Interviewer: What is the target?

Designer: A DUF5348 domain-containing protein from Bacillota, possibly just one domain of it. The site spans strands bearing D15, R16, L21, R24, Y26, E32 and L49, and loops bearing H29, C30 and I74.

Interviewer: The target sequence is: MMRRGVEMRYDSQQDRWVVVLGNREYGLHCGEYFQLLVGKTNIACRLELDSEWYVIMQDVRLNLKIQETYRVII

The starting antibody Fv is: VH: EVQLVQSGAEVKKPGSSVKVSCKASGGSFRDHVTSWVRQAPGQGLEWMGGYIPIIDKANYAQKFQGRVTITADESTSTAYMELSSLRSEDTAVYYCARGLEPSEDNPNRPLDAFGYWGQGTLVTVSS VL: DIQMTQSPSSLSASVGDRVTITCRASQSVRIFLNWYQQKPGKAPKLLIYDADTLQSGVPSRFSGSGSGTDFTLTISSLQPEDFATYYCQQHLSLPRTFGQGTKLEIK

How should we read the results?

Designer: Every structure and outcome here is a computer prediction, and none is measured. Numbering is sequential along each chain. H: and L: mark the heavy and light chains, and target residues have no prefix. Each mutant is compared with the template, the best design so far.

Interviewer: What happens with H:D31N in CDR-H1 and L:R30G in CDR-L1?

Designer: Predicted affinity falls sharply. In the template, H:D31 forms a salt bridge with R24, while L:R30 forms one with D15 and lies against L49. The model cannot place the mutant reliably. Removing both charges is a plausible cause, though their shares are unknown.

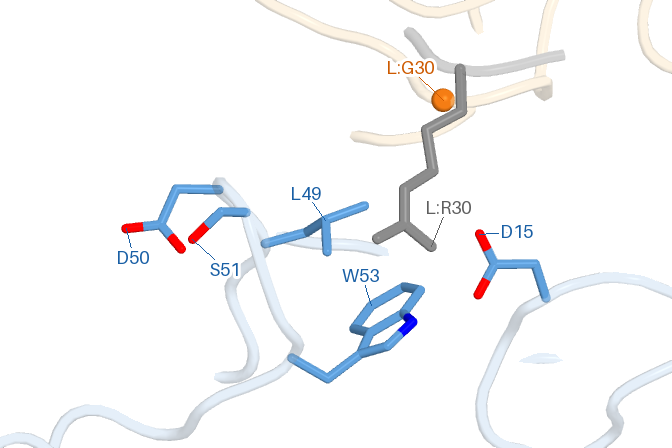
L:R30G near D15 and L49, with the old side chain gray, the new residue orange and the target blue. Dashes in these pictures mark polar contacts in a single prediction; the discussion ignores those that don't recur across predictions.

Interviewer: And H:S28V in CDR-H1 with H:L111F in CDR-H3?

Designer: Predicted affinity is about level. H:S28 only grazes R24, and valine makes no lasting contact. Phenylalanine rests against Y26, which leucine merely brushes, but the added packing brings no net benefit in this pair.

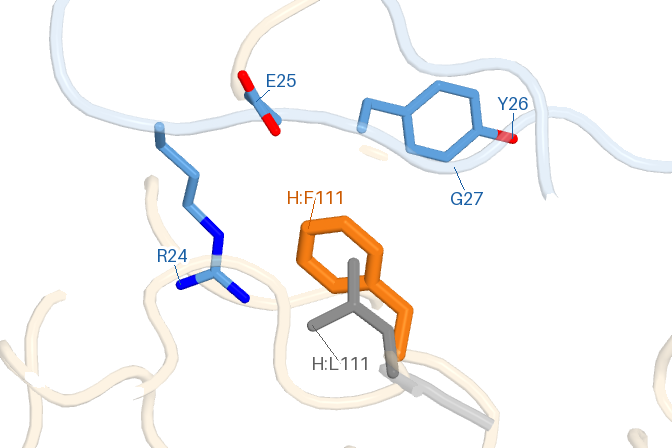
H:L111F beside R24, E25, Y26 and G27.

Interviewer: How about H:I55V in CDR-H2 with H:D112H in CDR-H3?

Designer: The calculation favors this mutant, which becomes the template. Valine keeps isoleucine's contact with I74 while giving up L21 and Y26. Histidine trades aspartate's hydrogen bond to H29 for one to the G27 backbone, and fits against Y26, G27 and H29. H:V33 and H:N59 also reach Y26 now. The ring may suit this surface better than a small charged group, but neither swap is tested alone.

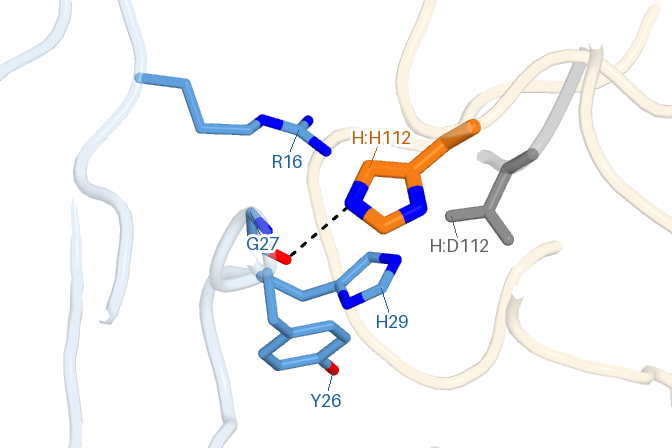
H:D112H among R16, Y26, G27 and H29.

Interviewer: What does L:L94H do in CDR-L3?

Designer: It is expected to be a much weaker binder. Leucine nestles against H29 and E32 while its backbone hydrogen-bonds with that of C30. No convincing complex emerges with histidine, suggesting that a flat, polar ring fits poorly here.

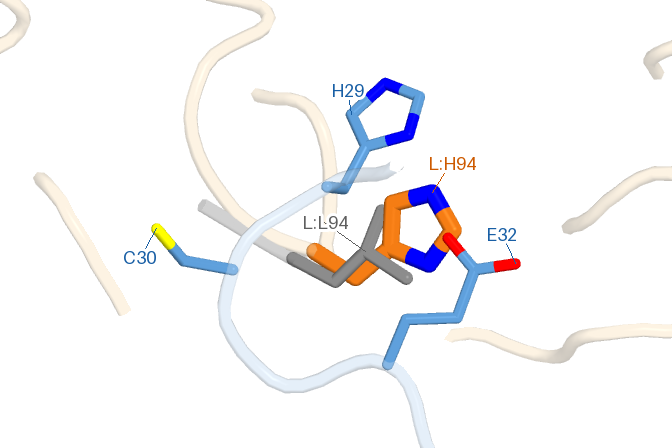
L:L94H next to H29, C30 and E32.

Interviewer: And L:L94G, together with L:R30K in CDR-L1?

Designer: Predicted binding is far weaker, and the pose is uncertain. Glycine removes the leucine's packing and may loosen the loop at C30. Lysine keeps the charge facing D15, though without arginine's broad, hydrogen-bonding tip. Either swap could be responsible.

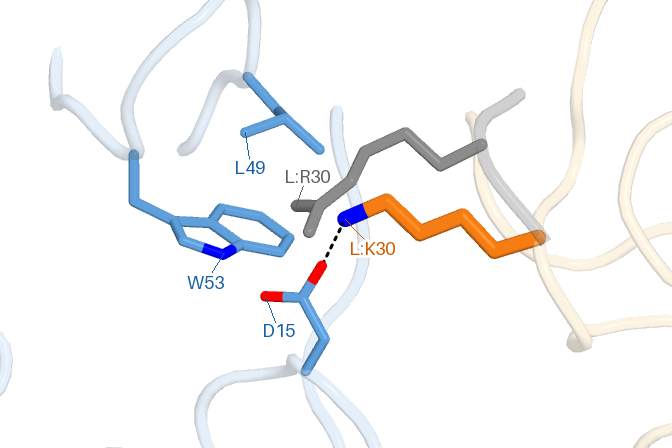
L:R30K with D15, L49 and W53.

Interviewer: What about L:R30Y with L:S93M in CDR-L3?

Designer: The calculation strongly disfavors the pair and finds no dependable pose. Tyrosine cannot form arginine's salt bridge with D15, and methionine may crowd the spot where the small serine touches C30.

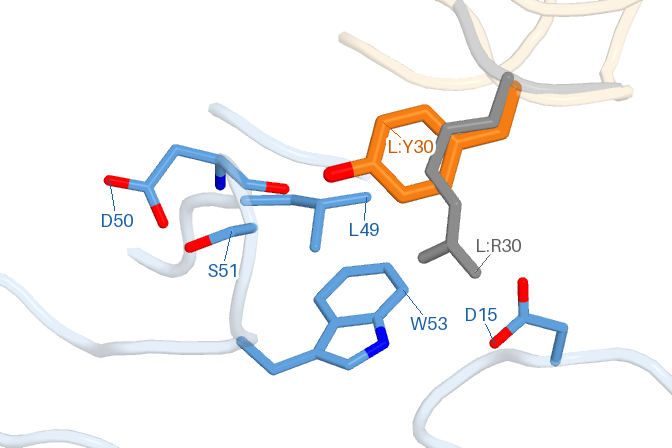
L:R30Y overlaid on the template's pose, near D15, L49 and W53.

Interviewer: In CDR-H2, how do H:I52Y and H:V55T fare?

Designer: Predicted affinity drops steeply. In the template, H:I52 leans on Y26 and H:V55 on I74. The mutant's placement is unreliable, so I can only infer that tyrosine is too bulky, or that threonine's hydroxyl suits the greasy patch poorly.

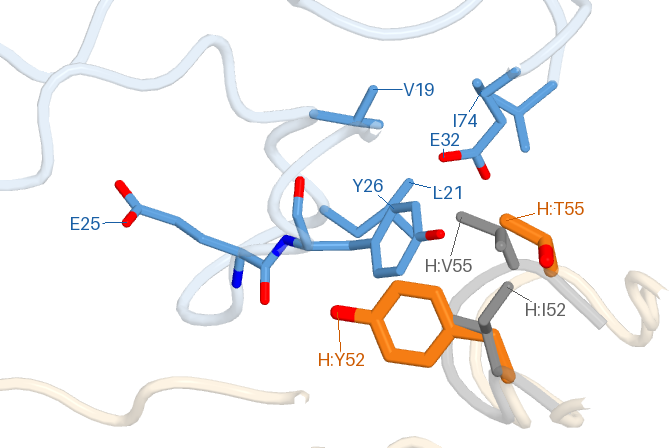
H:I52Y and H:V55T overlaid on the template's pose, near L21, Y26 and I74.

Interviewer: And H:V55P alone?

Designer: Predicted binding is much weaker, with no trustworthy pose. Proline is nonpolar, like the valine touching I74, but it restricts the backbone and lacks an amide hydrogen, so it may distort the loop.

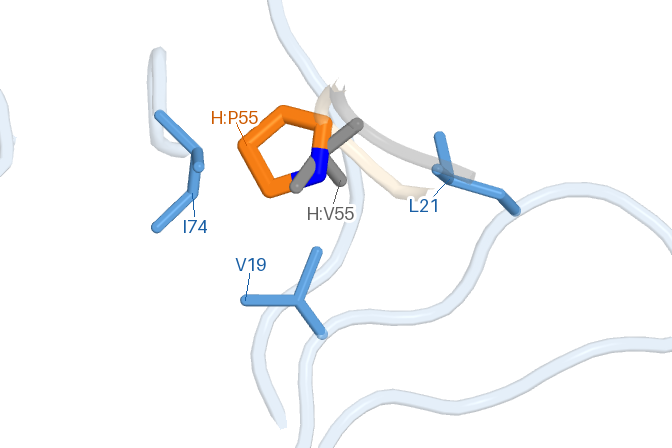
H:V55P overlaid on the template's pose, beside V19, L21 and I74.

Interviewer: What about H:I52V alone?

Designer: Predicted affinity is lower. Valine still meets Y26, as isoleucine does, but H:H112 and L:R96 both stop pressing on H29. Isoleucine's extra carbon may help seat the wider interface.

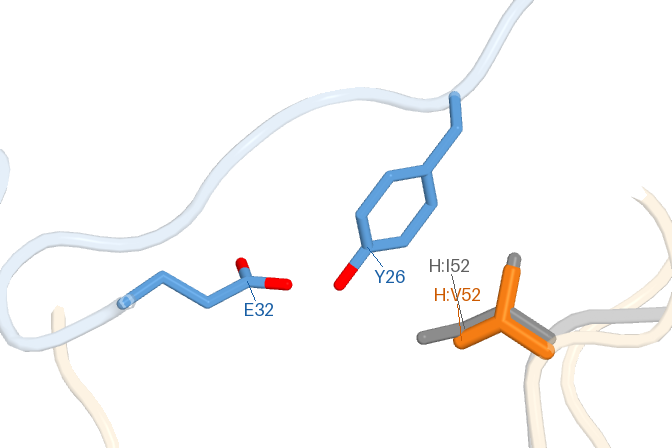
H:I52V beside Y26 and E32.

Interviewer: What comes of H:I54L in CDR-H2 with L:R96Q in CDR-L3?

Designer: Predicted affinity rises, and both swaps enter the template. Leucine covers L21 just as isoleucine does. Glutamine hydrogen-bonds to H29, where arginine only rests against it, and H:N59 gains packing with E32. A neutral polar partner may suit H29, although the gain belongs to the pair.

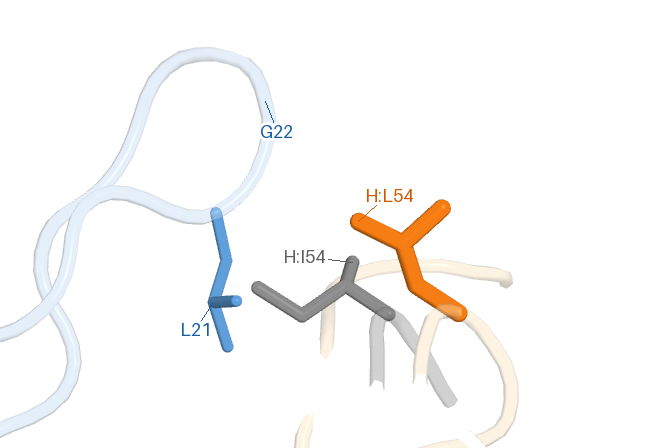
H:I54L near L21 and G22, with the earlier binder overlaid on the new pose.

Interviewer: And H:V55F in CDR-H2 with H:E101N in CDR-H3?

Designer: This mutant is expected to be a weaker binder. Phenylalanine adds V19 and Y26 to valine's contact with I74, but asparagine abandons glutamate's salt bridge with R24. H:D31 and H:H32 also stop packing against R24, and H:K57 loses its salt bridge with E32. Those losses seem to outweigh the extra hydrophobic contact.

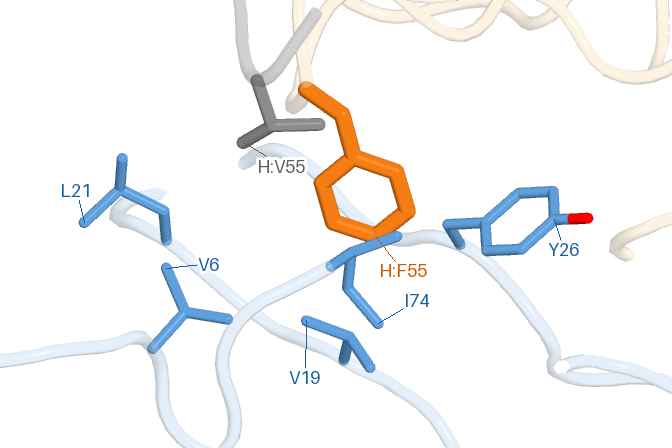
H:V55F among V19, L21, Y26 and I74.

Interviewer: How about H:P102I in CDR-H3 with L:F32Y in CDR-L1?

Designer: The pair is disfavored by the calculation. Isoleucine touches R24 as proline does. Tyrosine keeps phenylalanine's contact with R16 and replaces packing on Q14 with hydrogen bonds to the Q14 and D15 backbone. However, the H:E101 salt bridge with R24 disappears, perhaps because proline holds that loop in shape.

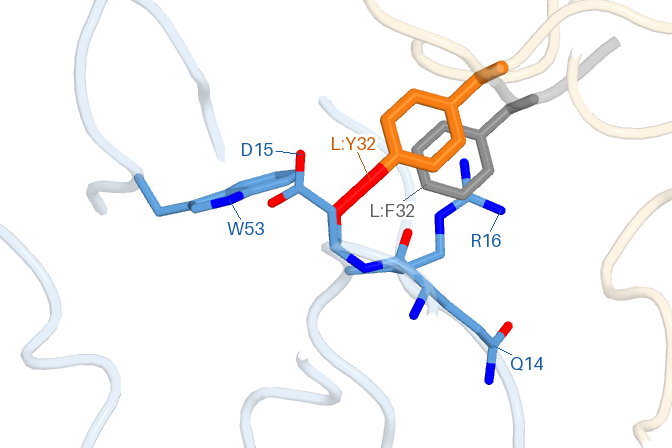
L:F32Y beside Q14, D15, R16 and W53.

Interviewer: What of H:I52L in CDR-H2 with L:R30W in CDR-L1?

Designer: Predicted affinity is far lower. Leucine only skims L21 and Y26, where isoleucine sits snugly, so branching may matter as well as size. Tryptophan retains arginine's contact with L49 but forfeits the D15 salt bridge. Both chains give something up.

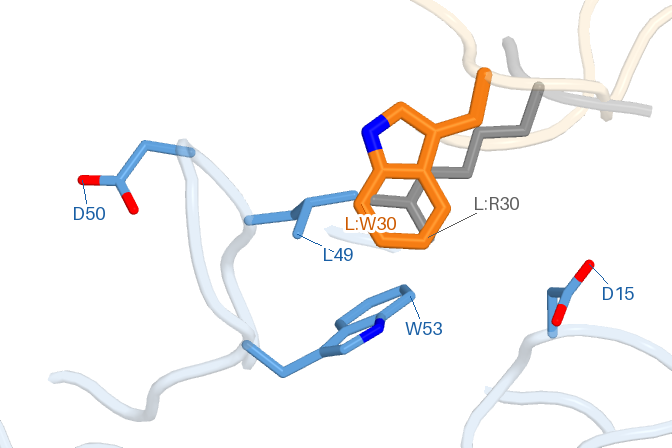
L:R30W near D15, L49, D50 and W53.

Interviewer: And H:N59Q in CDR-H2?

Designer: Predicted binding weakens. Glutamine keeps asparagine's hydrogen bonds to Y26 and E32, but no longer packs against E32. The salt bridge from H:K57 to E32 goes too, as does the packing of H:H32 on R24. The longer side chain probably upsets the spacing.

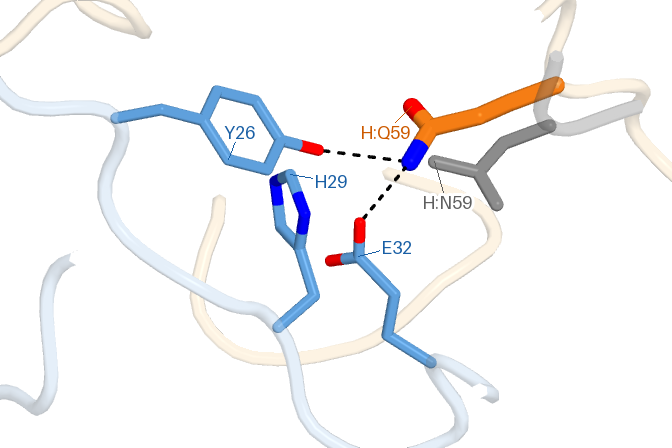
H:N59Q with Y26, H29 and E32.

Interviewer: What happens with H:D31F in CDR-H1 and L:S93H in CDR-L3?

Designer: Predicted affinity hardly moves, so the template stands. Phenylalanine touches G22 in place of aspartate's L21 and R24, and histidine settles against C30, which serine only brushes. H:H32 and H:E101 lose contacts with R24, while the H:R109 backbone gains a hydrogen bond to it. These changes may cancel out.

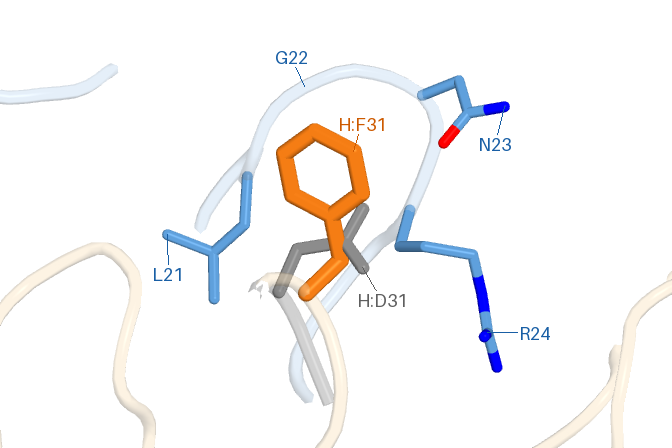
H:D31F near L21, G22, N23 and R24.

Interviewer: And H:H32E in CDR-H1?

Designer: Predicted binding is stronger, making this the new template. Histidine lies against R24 and hydrogen-bonds to it, while glutamate keeps the packing and forms a salt bridge. H:D31 also gains a hydrogen bond to the N23 backbone. This swap comes alone, and matching the arginine's charge is the likely reason it helps.

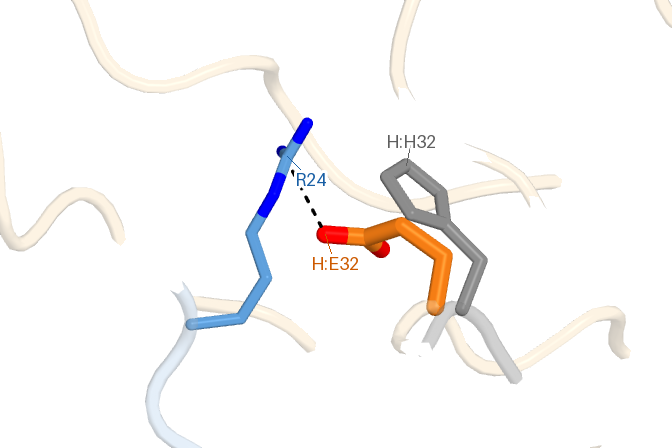
H:H32E facing R24.

Interviewer: How do H:L111N in CDR-H3 and L:H91Q in CDR-L3 fare?

Designer: Predicted affinity falls. Asparagine gives up leucine's faint contact with E25 and G27. Glutamine preserves the backbone hydrogen bond to R16 but loses the one from histidine's side chain, and L:Q96 lets go of H29. New packing by H:R109 and H:P110 apparently does not compensate.

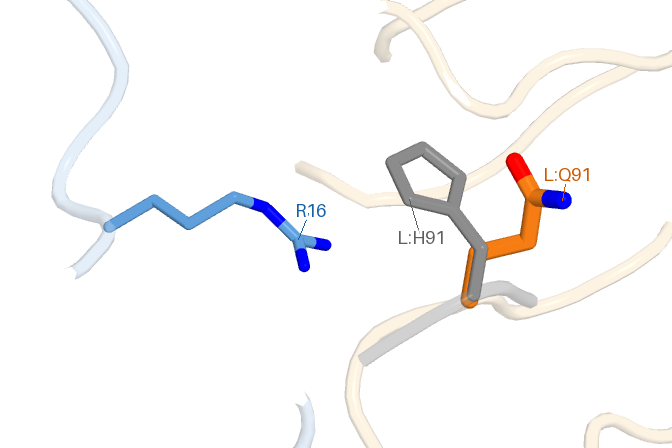
L:H91Q beside R16.

Interviewer: What about L:F32Y in CDR-L1 with L:L92D in CDR-L3?

Designer: The calculation heavily disfavors them. Tyrosine stays against R16 and adds packing and a hydrogen bond at Q14. Aspartate keeps the backbone pairing with C30 but loses leucine's packing on C30 and L49, and the H:E101 salt bridge with R24 breaks. A charge on that nonpolar patch is probably costly, though tyrosine may share responsibility, as both mutants carrying it lose that bridge.

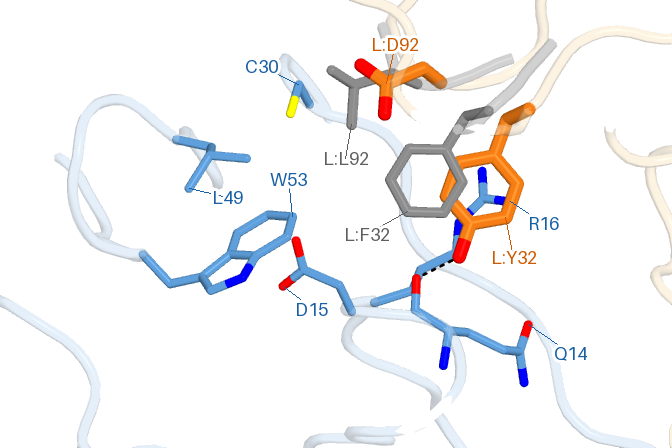
L:L92D and L:F32Y near Q14, R16, C30 and L49.

Interviewer: Which design comes out best overall?

Designer: The one carrying H:H32E, H:I54L, H:I55V, H:D112H and L:R96Q. Its modelled interface is confident, and its predicted binding is far stronger than the starting design's.

Its sequence is: VH: EVQLVQSGAEVKKPGSSVKVSCKASGGSFRDEVTSWVRQAPGQGLEWMGGYIPLVDKANYAQKFQGRVTITADESTSTAYMELSSLRSEDTAVYYCARGLEPSEDNPNRPLHAFGYWGQGTLVTVSS VL: DIQMTQSPSSLSASVGDRVTITCRASQSVRIFLNWYQQKPGKAPKLLIYDADTLQSGVPSRFSGSGSGTDFTLTISSLQPEDFATYYCQQHLSLPQTFGQGTKLEIK

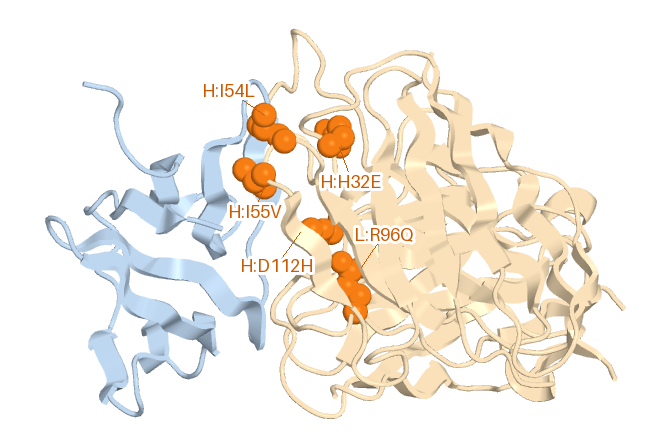
The whole final complex, with the target pale blue, the binder pale orange and the changed side chains as orange spheres.

Interviewer: So what does this target want from a binder?

Designer: The predictions favor opposite charges at its charged residues: H:E32 and H:E101 at R24, H:K57 at E32, and L:R30 at D15. Every mutant replacing that arginine is strongly disfavored, although each carries a second swap.

Over L21, Y26 and I74, they favor medium-sized aliphatic side chains, namely H:I52, H:L54 and H:V55. They also favor the leucines L:L92 and L:L94, which flank C30 and pair with its backbone. Polar contacts come from H:H112 at G27, L:Q96 at H29, L:H91 at R16, and the short amide of H:N59 between Y26 and E32.

They argue against proline at H:55, shortening H:I52, lengthening H:N59, and putting polar or charged groups in place of the CDR-L3 leucines. Extra aromatic contact brings no predicted gain in the mutants that also give up a salt bridge.